# Reading a nanobody interface on a glutathione S-transferase N-terminal domain

The surface covered here is mostly polar: one face of a helix, a neighbouring strand and the loops around them, with several acidic residues and a small greasy patch. It belongs to a glutathione S-transferase N-terminal domain-containing protein from Pseudomonadota, and the binder is a nanobody. No binding effect described here has been measured; all of them, like the structures, are computed.

Target sequence: MGTPCRILGKASSINVRKVLWTCEELDLSYQQEDWGSGFQSTHSPEFLALNPNAQVPVLIDDAGALWESNSICRYLANLHPGSGLLPIAPRARALVEQWMDWQGTQ
Starting nanobody, the first template: QVQLQESGGGLVQPGGSLRLSCAASGTEFEYRSMGWYRQAPGKERELVASIAFYGKLKYAESVEGRFTISRDNVKNTLYLQMNSLKPEDTAMYYCRDKQSNSWGQGTQVTVSS

Predicted structure:
């Protein structure tokens, strides 16, 4: 538990920044590592072992690797339910999730 | 690899001003969350001010209203404007890229009459 979570992905990726922003709003300790075009290849064997789709971001914590930026953001928010980032009440949660789903399909 | 180089430190009298600069290279500067930290002799390194990649600012209570953090994404440079300096502001000041946990070598600020 003493190590910060690792976030693999270059910060110029909007999906990576979504995860970094979530970490910042939750005051989480993290280590961002540059992966993607211009940096370490997402097609290397070690990256493909973490995400077979060869895409950033990837979160690594004590529970393992997690990919898909909206799934990562929901996971982090659910670990800190007092934060208010992802509401528990069904209507409020749906309002947040409709924007996440809209962004993910664009 | 991220490289950070601080400058602008020096000796200044109480009530004076200094502006610190941190030149960054080896990174996509506009997308980095950056901060200034300081360490006085015998003390732990502490956050002075930070600026998130999305613009959110944070200041230590002891410097709020006196110090201003800013950045110039064209010049890849982070700044700390320090006004109304006090002897307790004497410290080595460090620039940090929060995302890679990279640090500069530091620049000394000494406030003494």
């Amino acid at each position: 538990m003493g190590t910060p979570c690792r976030i693999l992905g270059k910060a110029s990726s909007i999906n990576v920044r979504k995860v970094l922003w979530t970490c910042e709003e939750l005051d989480l300790s993290y280590q961002q590592e540059d992966w993607g075009s211009g940096f370490q290849s997402t097609h290397s064997p070690e990256f493909l072992a973490l995400n077979p789709n060869a895409q950033v971001p990837v979160l690594i914590d004590d529970a393992g690797a997690l990919w898909e930026s909206n799934s990562i953001c929901r996971y982090l928010a659910n670990l800190h339910p007092g934060s208010g980032l992802l509401p528990i009440a069904p209507r409020a949660r749906a309002l947040v999730e409709q924007w996440m789903d809209w962004q993910g399909t664009q | 690899q991220v490289q950070l180089q601080e400058s602008g430190g020096g000796l200044v009298q109480p009530g004076g001003s200094l502006r610190l600069s941190c030149a960054a290279s080896g990174t996509e500067f506009e997308y980095r969350s950056m901060g200034w930290y300081r360490q006085a002799p015998g003390k732990e390194r502490e956050l002075v001010a930070s600026i998130a990649f999305y613009g959110k600012l944070k200041y230590a209570e002891s410097v709020e209203g006196r110090f201003t953090i800013s950045r110039d994404n064209v010049k890849n440079t982070l700044y700390l404007q320090m006004n109304s300096l006090k002897p307790e502001d004497t410290a080595m000041y460090y620039c940090r890229d929060k995302q890679s946990n990279s640090w500069g070598q530091g620049t000394q600020v000494t406030v003494s009459s």

Residues are numbered sequentially along each chain, not by an antibody scheme. On the target, the helix offers Arg17, Leu20, Trp21, Glu24 and Glu25, the strand offers Tyr30, Gln31 and Gln32, and the loops add Ala11, Ser12, Asp34 and Phe39. On the binder, CDR1 reaches the loops and Glu24 through Glu28, Tyr31, Arg32 and Ser33. CDR2 covers the helix with Phe53, Tyr54 and Lys56. In CDR3, Lys98 pairs with Glu24, while Gln99, Ser100 and Asn101 line the strand.

Each mutant below is compared with the current template, which changes only when a mutant replaces it.

1. Ser100 in CDR3 holds the target's Gln31 through its own backbone. What does the edit Ser100Gly do? It is predicted to be helpful, and Gly100 enters the template. The backbone hydrogen bond to Gln31 survives, as it does not need the serine side chain. Elsewhere, the binder's Glu28 gains a hydrogen bond to the backbone of Ala11, while Ser33 loses its bond to Glu24 and Lys98 keeps only its salt bridge there. These mixed changes do not clearly explain the gain.

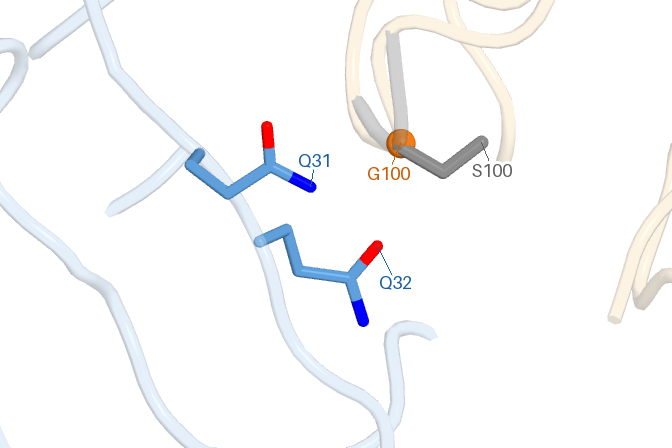
Ser100Gly beside the target's Gln31 and Gln32, with the old side chain in gray, the new residue in orange and the target residues in blue. Here and below, any dashes link polar atoms that lie close in one sampled model; the text follows the consensus of the predictions, so the two can differ.

2. Next door, the side chain of Asn101 hydrogen-bonds to Gln31 and to the backbone of Tyr30. How does Asn101Leu compare? It underperforms the template in silico, so Asn101 stays. Leu101 rests against Gln31 but makes neither hydrogen bond, and a regained bond between Ser33 and Glu24 does not make up the difference. The likely reason is that a hydrocarbon side chain cannot answer the polar groups here.

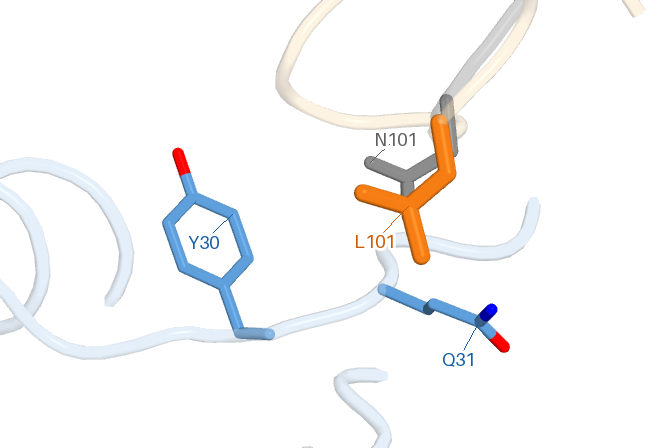
Asn101Leu beside the target's Tyr30 and Gln31.

3. Gln99 lies against Tyr30 and Gln32, bonding to Gln32 through both side chain and backbone. What if the side chain is shortened but keeps its amide, as in Gln99Asn? This mutant is a better predicted binder and becomes the template. Asn99 keeps the packing and the backbone pairing, and its side chain now hydrogen-bonds to Tyr30 as well as Gln32. Ser33 regains its bond to Glu24, while Arg32 gives up one to Gln32. The shorter amide probably suits this spot better.

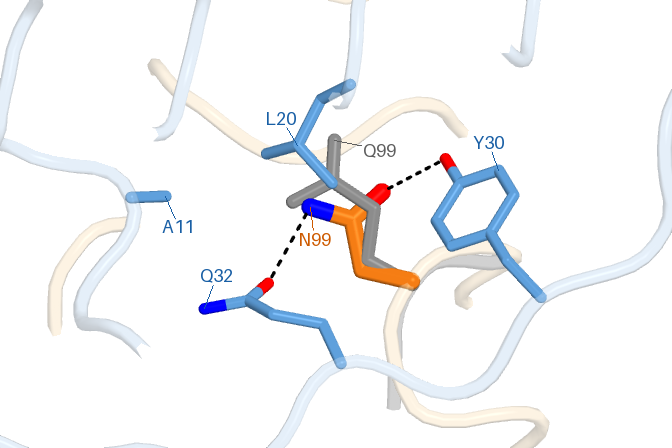
Gln99Asn among the target's Ala11, Leu20, Tyr30 and Gln32.

4. Phe53 in CDR2 lies across Arg17, Leu20 and Trp21 on the helix. Can a smaller greasy residue, Phe53Leu, do the same job? By the model it is much less likely to bind, and Phe53 remains. Leu53 touches only Arg17, and the salt bridge between the binder's Lys56 and Glu25 is lost too. Leucine is probably too small, without the flat ring, to cover the patch.

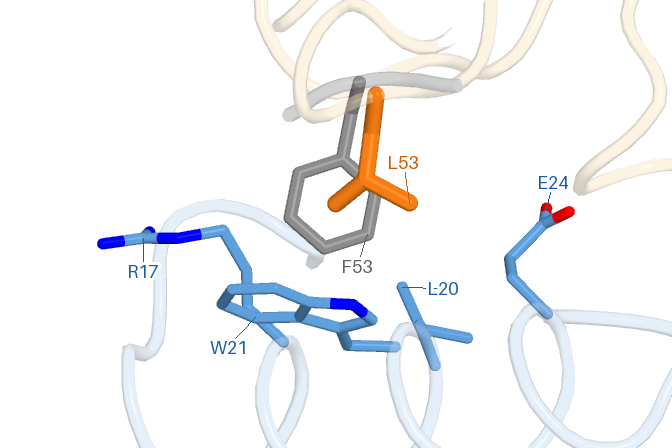
Phe53Leu beside the target's Arg17, Leu20, Trp21 and Glu24.

5. Two binder residues meet the target's Glu24: Ser33 by a hydrogen bond and Lys98 by a salt bridge. What follows from changing both to aromatics, Ser33Tyr with Lys98Phe? The double mutant is a far poorer predicted binder, and the template is unchanged. Neither new side chain is placed with confidence, so its contacts cannot be read. Phenylalanine certainly has no charge to offer Glu24, but the two edits' shares of the loss cannot be separated.

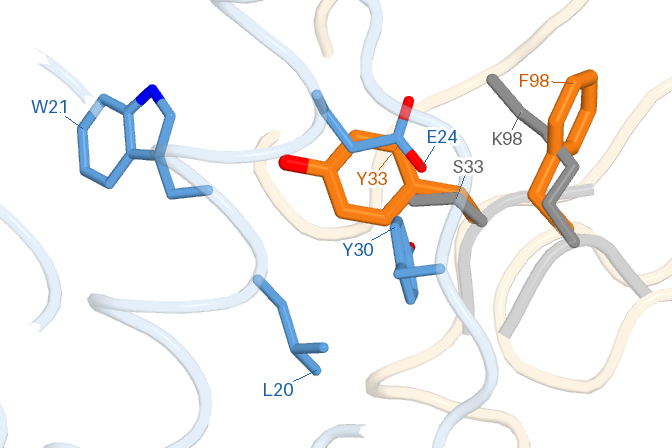
Ser33Tyr and Lys98Phe near the target's Leu20, Trp21, Glu24 and Tyr30.

6. Ser33 can also be changed alone. How does the acidic Ser33Asp fare opposite Glu24? It is predicted to be very harmful, and Ser33 is kept. Asp33 finds a hydrogen bond to Tyr30 but loses the one to Glu24, and Phe53 no longer touches Leu20. Repulsion between two negative charges is the likely cause.

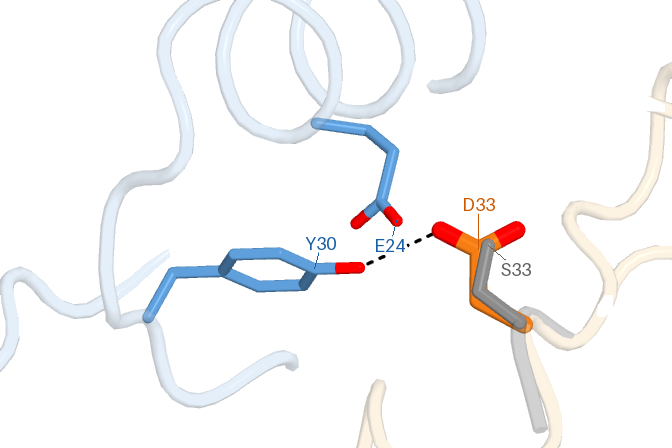
Ser33Asp beside the target's Glu24 and Tyr30.

7. Ala52 in CDR2 only just reaches Glu24, whereas Asn99 is bonded to Tyr30 and Gln32. What happens when both become valine, Ala52Val with Asn99Val? The pair underperforms the template by a wide margin in silico and is not carried forward. The model is unsure where either valine side chain sits. Valine cannot replace the hydrogen bonds of the Asn99 side chain, which may matter most, though this mutant alone cannot show it.

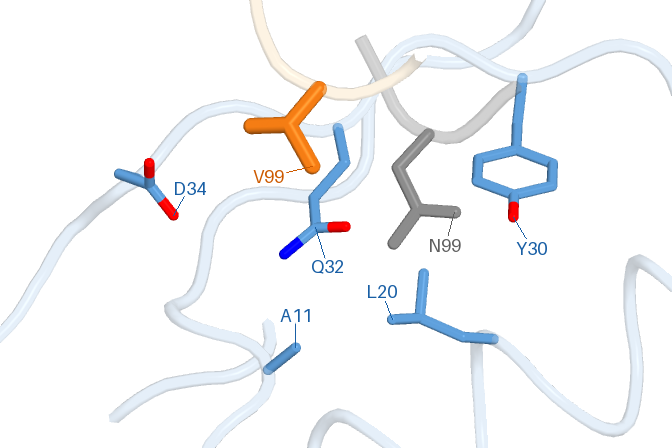
Asn99Val near the target's Ala11, Leu20, Tyr30, Gln32 and Asp34.

8. Lys56 in CDR2 forms a salt bridge with Glu25. What if it becomes arginine while a longer, greasy side chain replaces Asn99, as in Lys56Arg with Asn99Met? The result is a poorer predicted binder, and both template residues stay. Arg56 bonds to the backbone of Glu24 instead of pairing with Glu25. Met99 packs on Leu20, Tyr30 and Gln32 and keeps the backbone pairing, but not the side-chain hydrogen bonds. Glu28 and Gly100 each lose a hydrogen bond as well, while Arg32 regains one to Gln32. Polar contact is traded for greasy contact, but the blame cannot be divided.

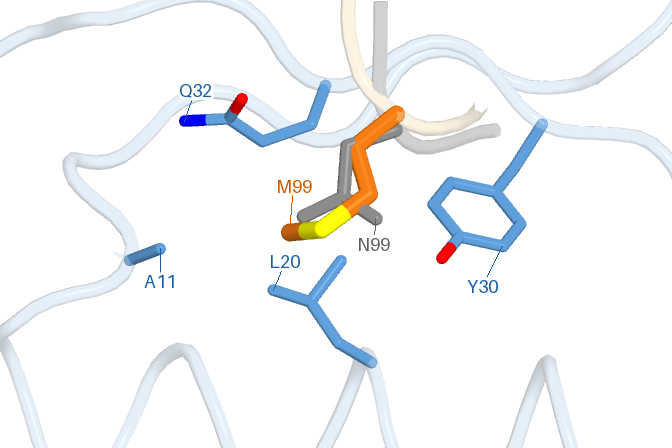
Asn99Met among the target's Ala11, Leu20, Tyr30 and Gln32.

9. What does a larger but uncharged polar residue do at position 33, in Ser33Asn? It is predicted to be harmless, about level with the template, which keeps Ser33. Asn33 holds the hydrogen bond to Glu24, adds one to Tyr30 and packs on Glu24. Those extra contacts bring no predicted gain, and nothing in the interface says why.

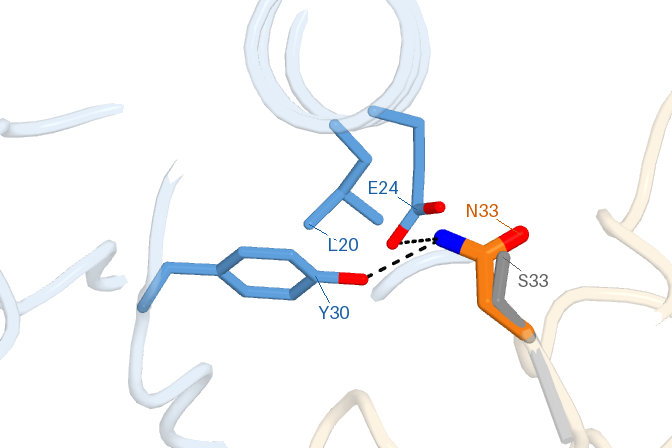
Ser33Asn beside the target's Leu20, Glu24 and Tyr30.

10. In CDR1, Tyr31 packs on Ala11, Ser12 and Arg17, and Arg32 forms a salt bridge with Asp34. How does the pair Tyr31Met with Arg32Lys compare? It is less likely to bind, by the model, and neither edit is kept. Met31 still touches Ala11 and Arg17 but not Ser12. Lys32 keeps the positive charge yet loses the salt bridge, and Glu28 no longer packs on Ser12. A new hydrogen bond from Lys58 to the backbone of Glu24 does not compensate. Either edit could be responsible.

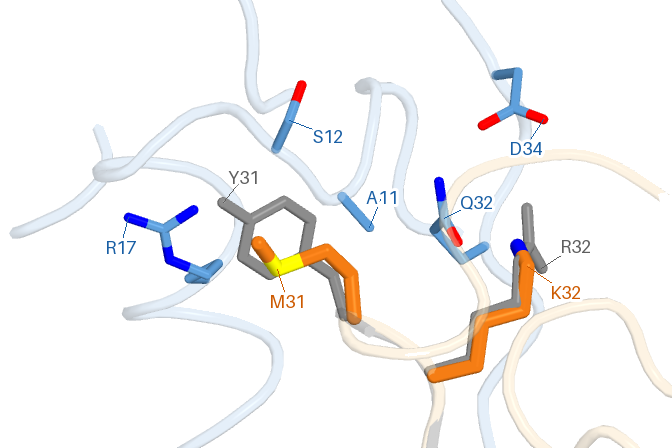
Tyr31Met and Arg32Lys near the target's Ala11, Ser12, Arg17, Gln32 and Asp34.

11. What if serine returns at position 100 while an aromatic ring replaces its neighbour, as in Gly100Ser with Asn101Phe? This mutant is a far poorer predicted binder, so Gly100 and Asn101 remain. Ser100 loses the backbone bond to Gln31. Phe101 packs on Pro4, Tyr30 and Gln31 but makes none of asparagine's hydrogen bonds. The lost polar contacts probably outweigh the added packing, though two edits are mixed here.

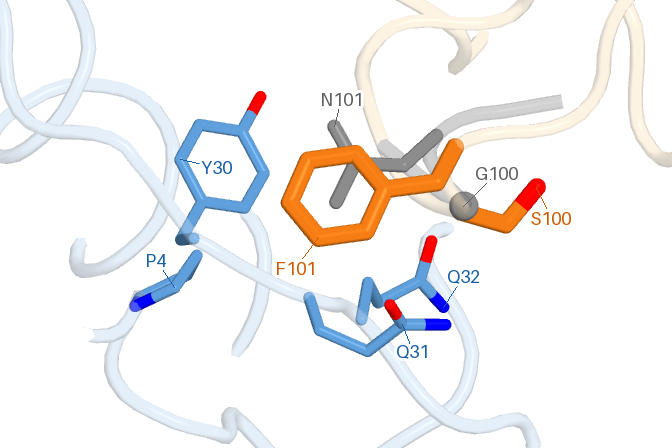
Gly100Ser and Asn101Phe near the target's Pro4, Tyr30, Gln31 and Gln32.

12. Does position 99 accept a branched greasy residue when nothing else changes, as in Asn99Ile? The edit is predicted to be very harmful, and Asn99 stays. The isoleucine side chain has no reliable placement, so its new contacts are unknown. What it cannot do is hydrogen-bond to Tyr30 and Gln32 as asparagine does, which is the likely reason for the drop.

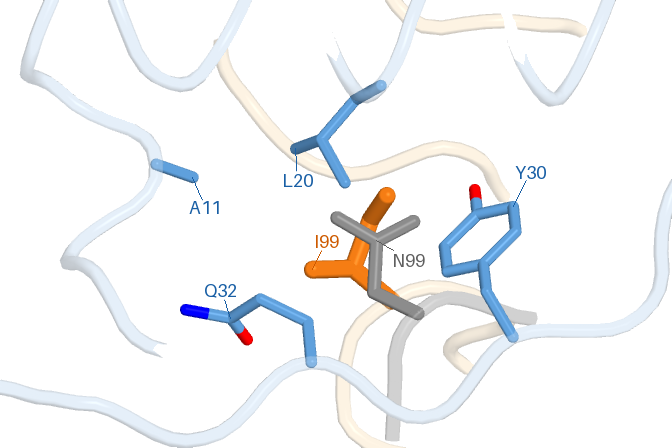
Asn99Ile among the target's Ala11, Leu20, Tyr30 and Gln32.

13. And Asn101Phe on its own, with Gly100 left in place? It underperforms the template in silico, though less severely than when Ser100 came with it. Asn101 is retained. Phe101 packs on Pro4 and Gln31, but its predecessor's hydrogen bonds are gone, and so is Gly100's backbone bond to Gln31. As with leucine here, greasy contact seems a weak substitute for polar contact.

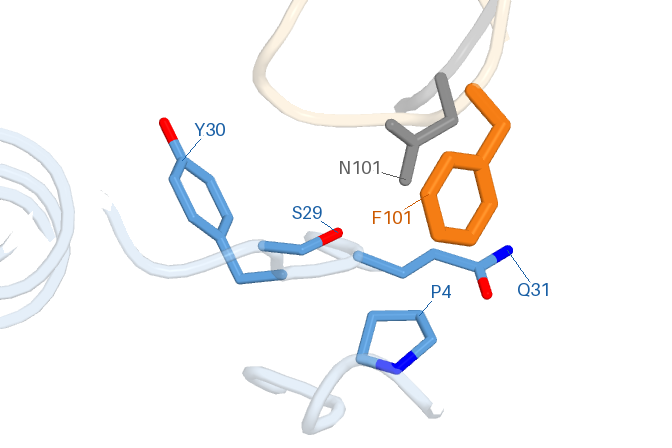
Asn101Phe near the target's Pro4, Ser29, Tyr30 and Gln31.

14. Glu28 hydrogen-bonds to Ser12 and to the backbone of Ala11 and Ser12, and packs on Phe39, yet its negative charge sits close to Asp34. What comes of reversing that charge while also removing the one at position 98, in Glu28Arg with Lys98Ile? The double mutant is much less likely to bind, by the model, and the template stands. Neither new side chain is confidently positioned. Isoleucine cannot form the salt bridge that Lys98 makes with Glu24, but the harm cannot be assigned to one edit.

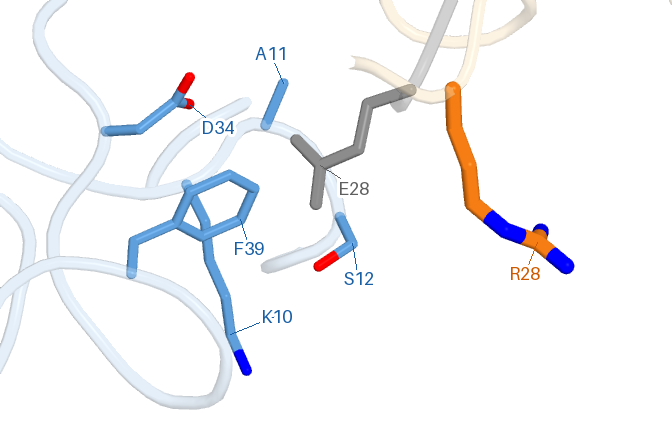
Glu28Arg near the target's Lys10, Ala11, Ser12, Asp34 and Phe39.

15. Tyr54 packs on Trp21 and Glu24 and hydrogen-bonds to Glu25. How much of that can Tyr54Leu replace? Too little: it is a far poorer predicted binder, and Tyr54 is kept. Leu54 still packs on Trp21, but the contacts with both glutamates vanish. Lys56 also loses its salt bridge with Glu25, and Asn101 its bond to Gln31. Leucine has neither the ring nor the hydroxyl of tyrosine, and both probably count.

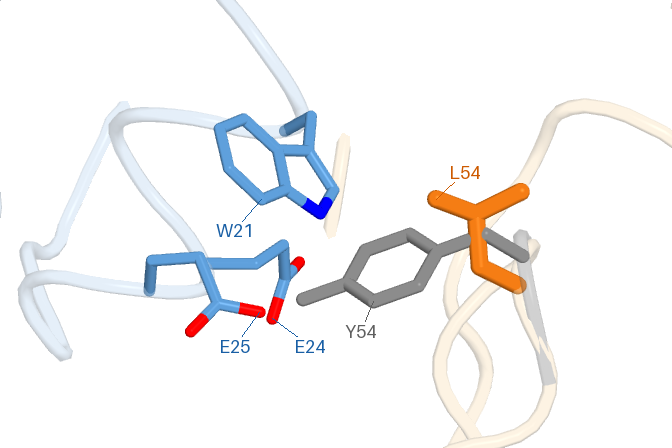
Tyr54Leu beside the target's Trp21, Glu24 and Glu25.

16. Back at position 53, what does a long charged side chain do in Phe53Lys? It is predicted to be very harmful, and Phe53 stays. The lysine has no dependable position. A positive charge is a poor match for Leu20, Trp21 and the like-charged Arg17, which plausibly explains the drop.

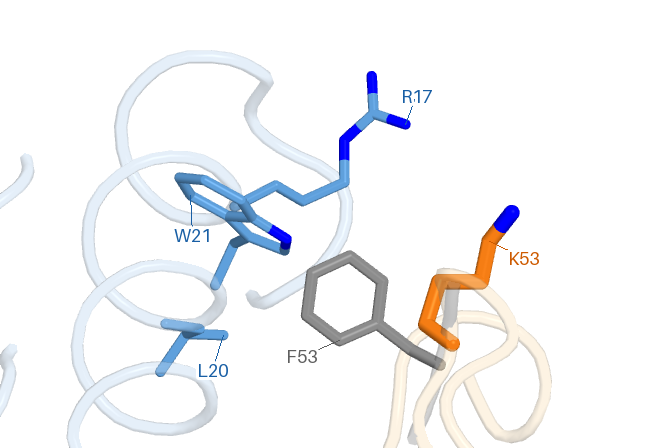
Phe53Lys beside the target's Arg17, Leu20 and Trp21.

17. What if position 53 keeps its ring and gains a hydroxyl while Arg32 becomes histidine, as in Arg32His with Phe53Tyr? The pair outperforms the template in silico, and both edits are carried forward. Tyr53 keeps the packing on Arg17, Leu20 and Trp21 and adds a hydrogen bond to the backbone of Arg17. His32 gives up the salt bridge with Asp34 and sits only lightly near Ala11 and Gln32, while Ser33 loses its hydrogen bond to Glu24. The new tyrosine bond may well help, but the two edits are not tested apart.

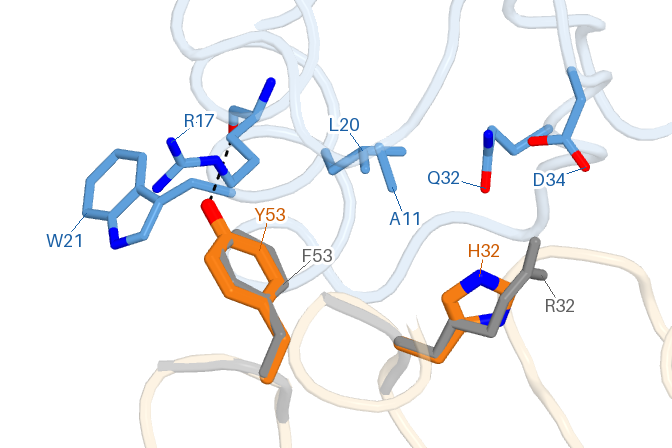
Arg32His and Phe53Tyr near the target's Ala11, Arg17, Leu20, Trp21, Gln32 and Asp34.

That last mutant is the overall best. It carries Arg32His, Phe53Tyr, Gln99Asn and Ser100Gly, and is a far better predicted binder than the starting nanobody, with moderate confidence in its modelled interface.

Final nanobody: QVQLQESGGGLVQPGGSLRLSCAASGTEFEYHSMGWYRQAPGKERELVASIAYYGKLKYAESVEGRFTISRDNVKNTLYLQMNSLKPEDTAMYYCRDKNGNSWGQGTQVTVSS

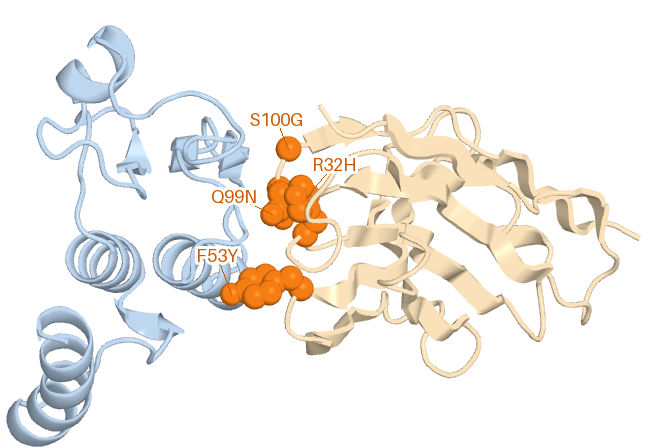
The whole final complex, with the target in pale blue, the binder in pale orange and the side chains that differ from the start as orange spheres.

What does this target want from a binder? The predictions favor an aromatic residue at binder position 53, over Arg17, Leu20 and Trp21; leucine and lysine both fare far worse there. Position 54 favors tyrosine, which joins Trp21 to the two glutamates. Along the strand, position 99 favors a short amide, and position 101 favors asparagine over leucine or phenylalanine. Glycine suits position 100, where the backbone makes the contact.

Facing Glu24, position 33 favors a small or neutral polar residue and should avoid a negative charge. Lysine at 98 and at 56 supplies matching positive charge, and Glu28 bonds well to the loop, but these three were changed only alongside other residues, so their importance is less certain. The same doubt covers Tyr31. At position 32 the salt bridge with Asp34 appears dispensable, since the best design lacks it. Above all, the predictions warn against trading hydrogen bonds along the strand for greasy bulk.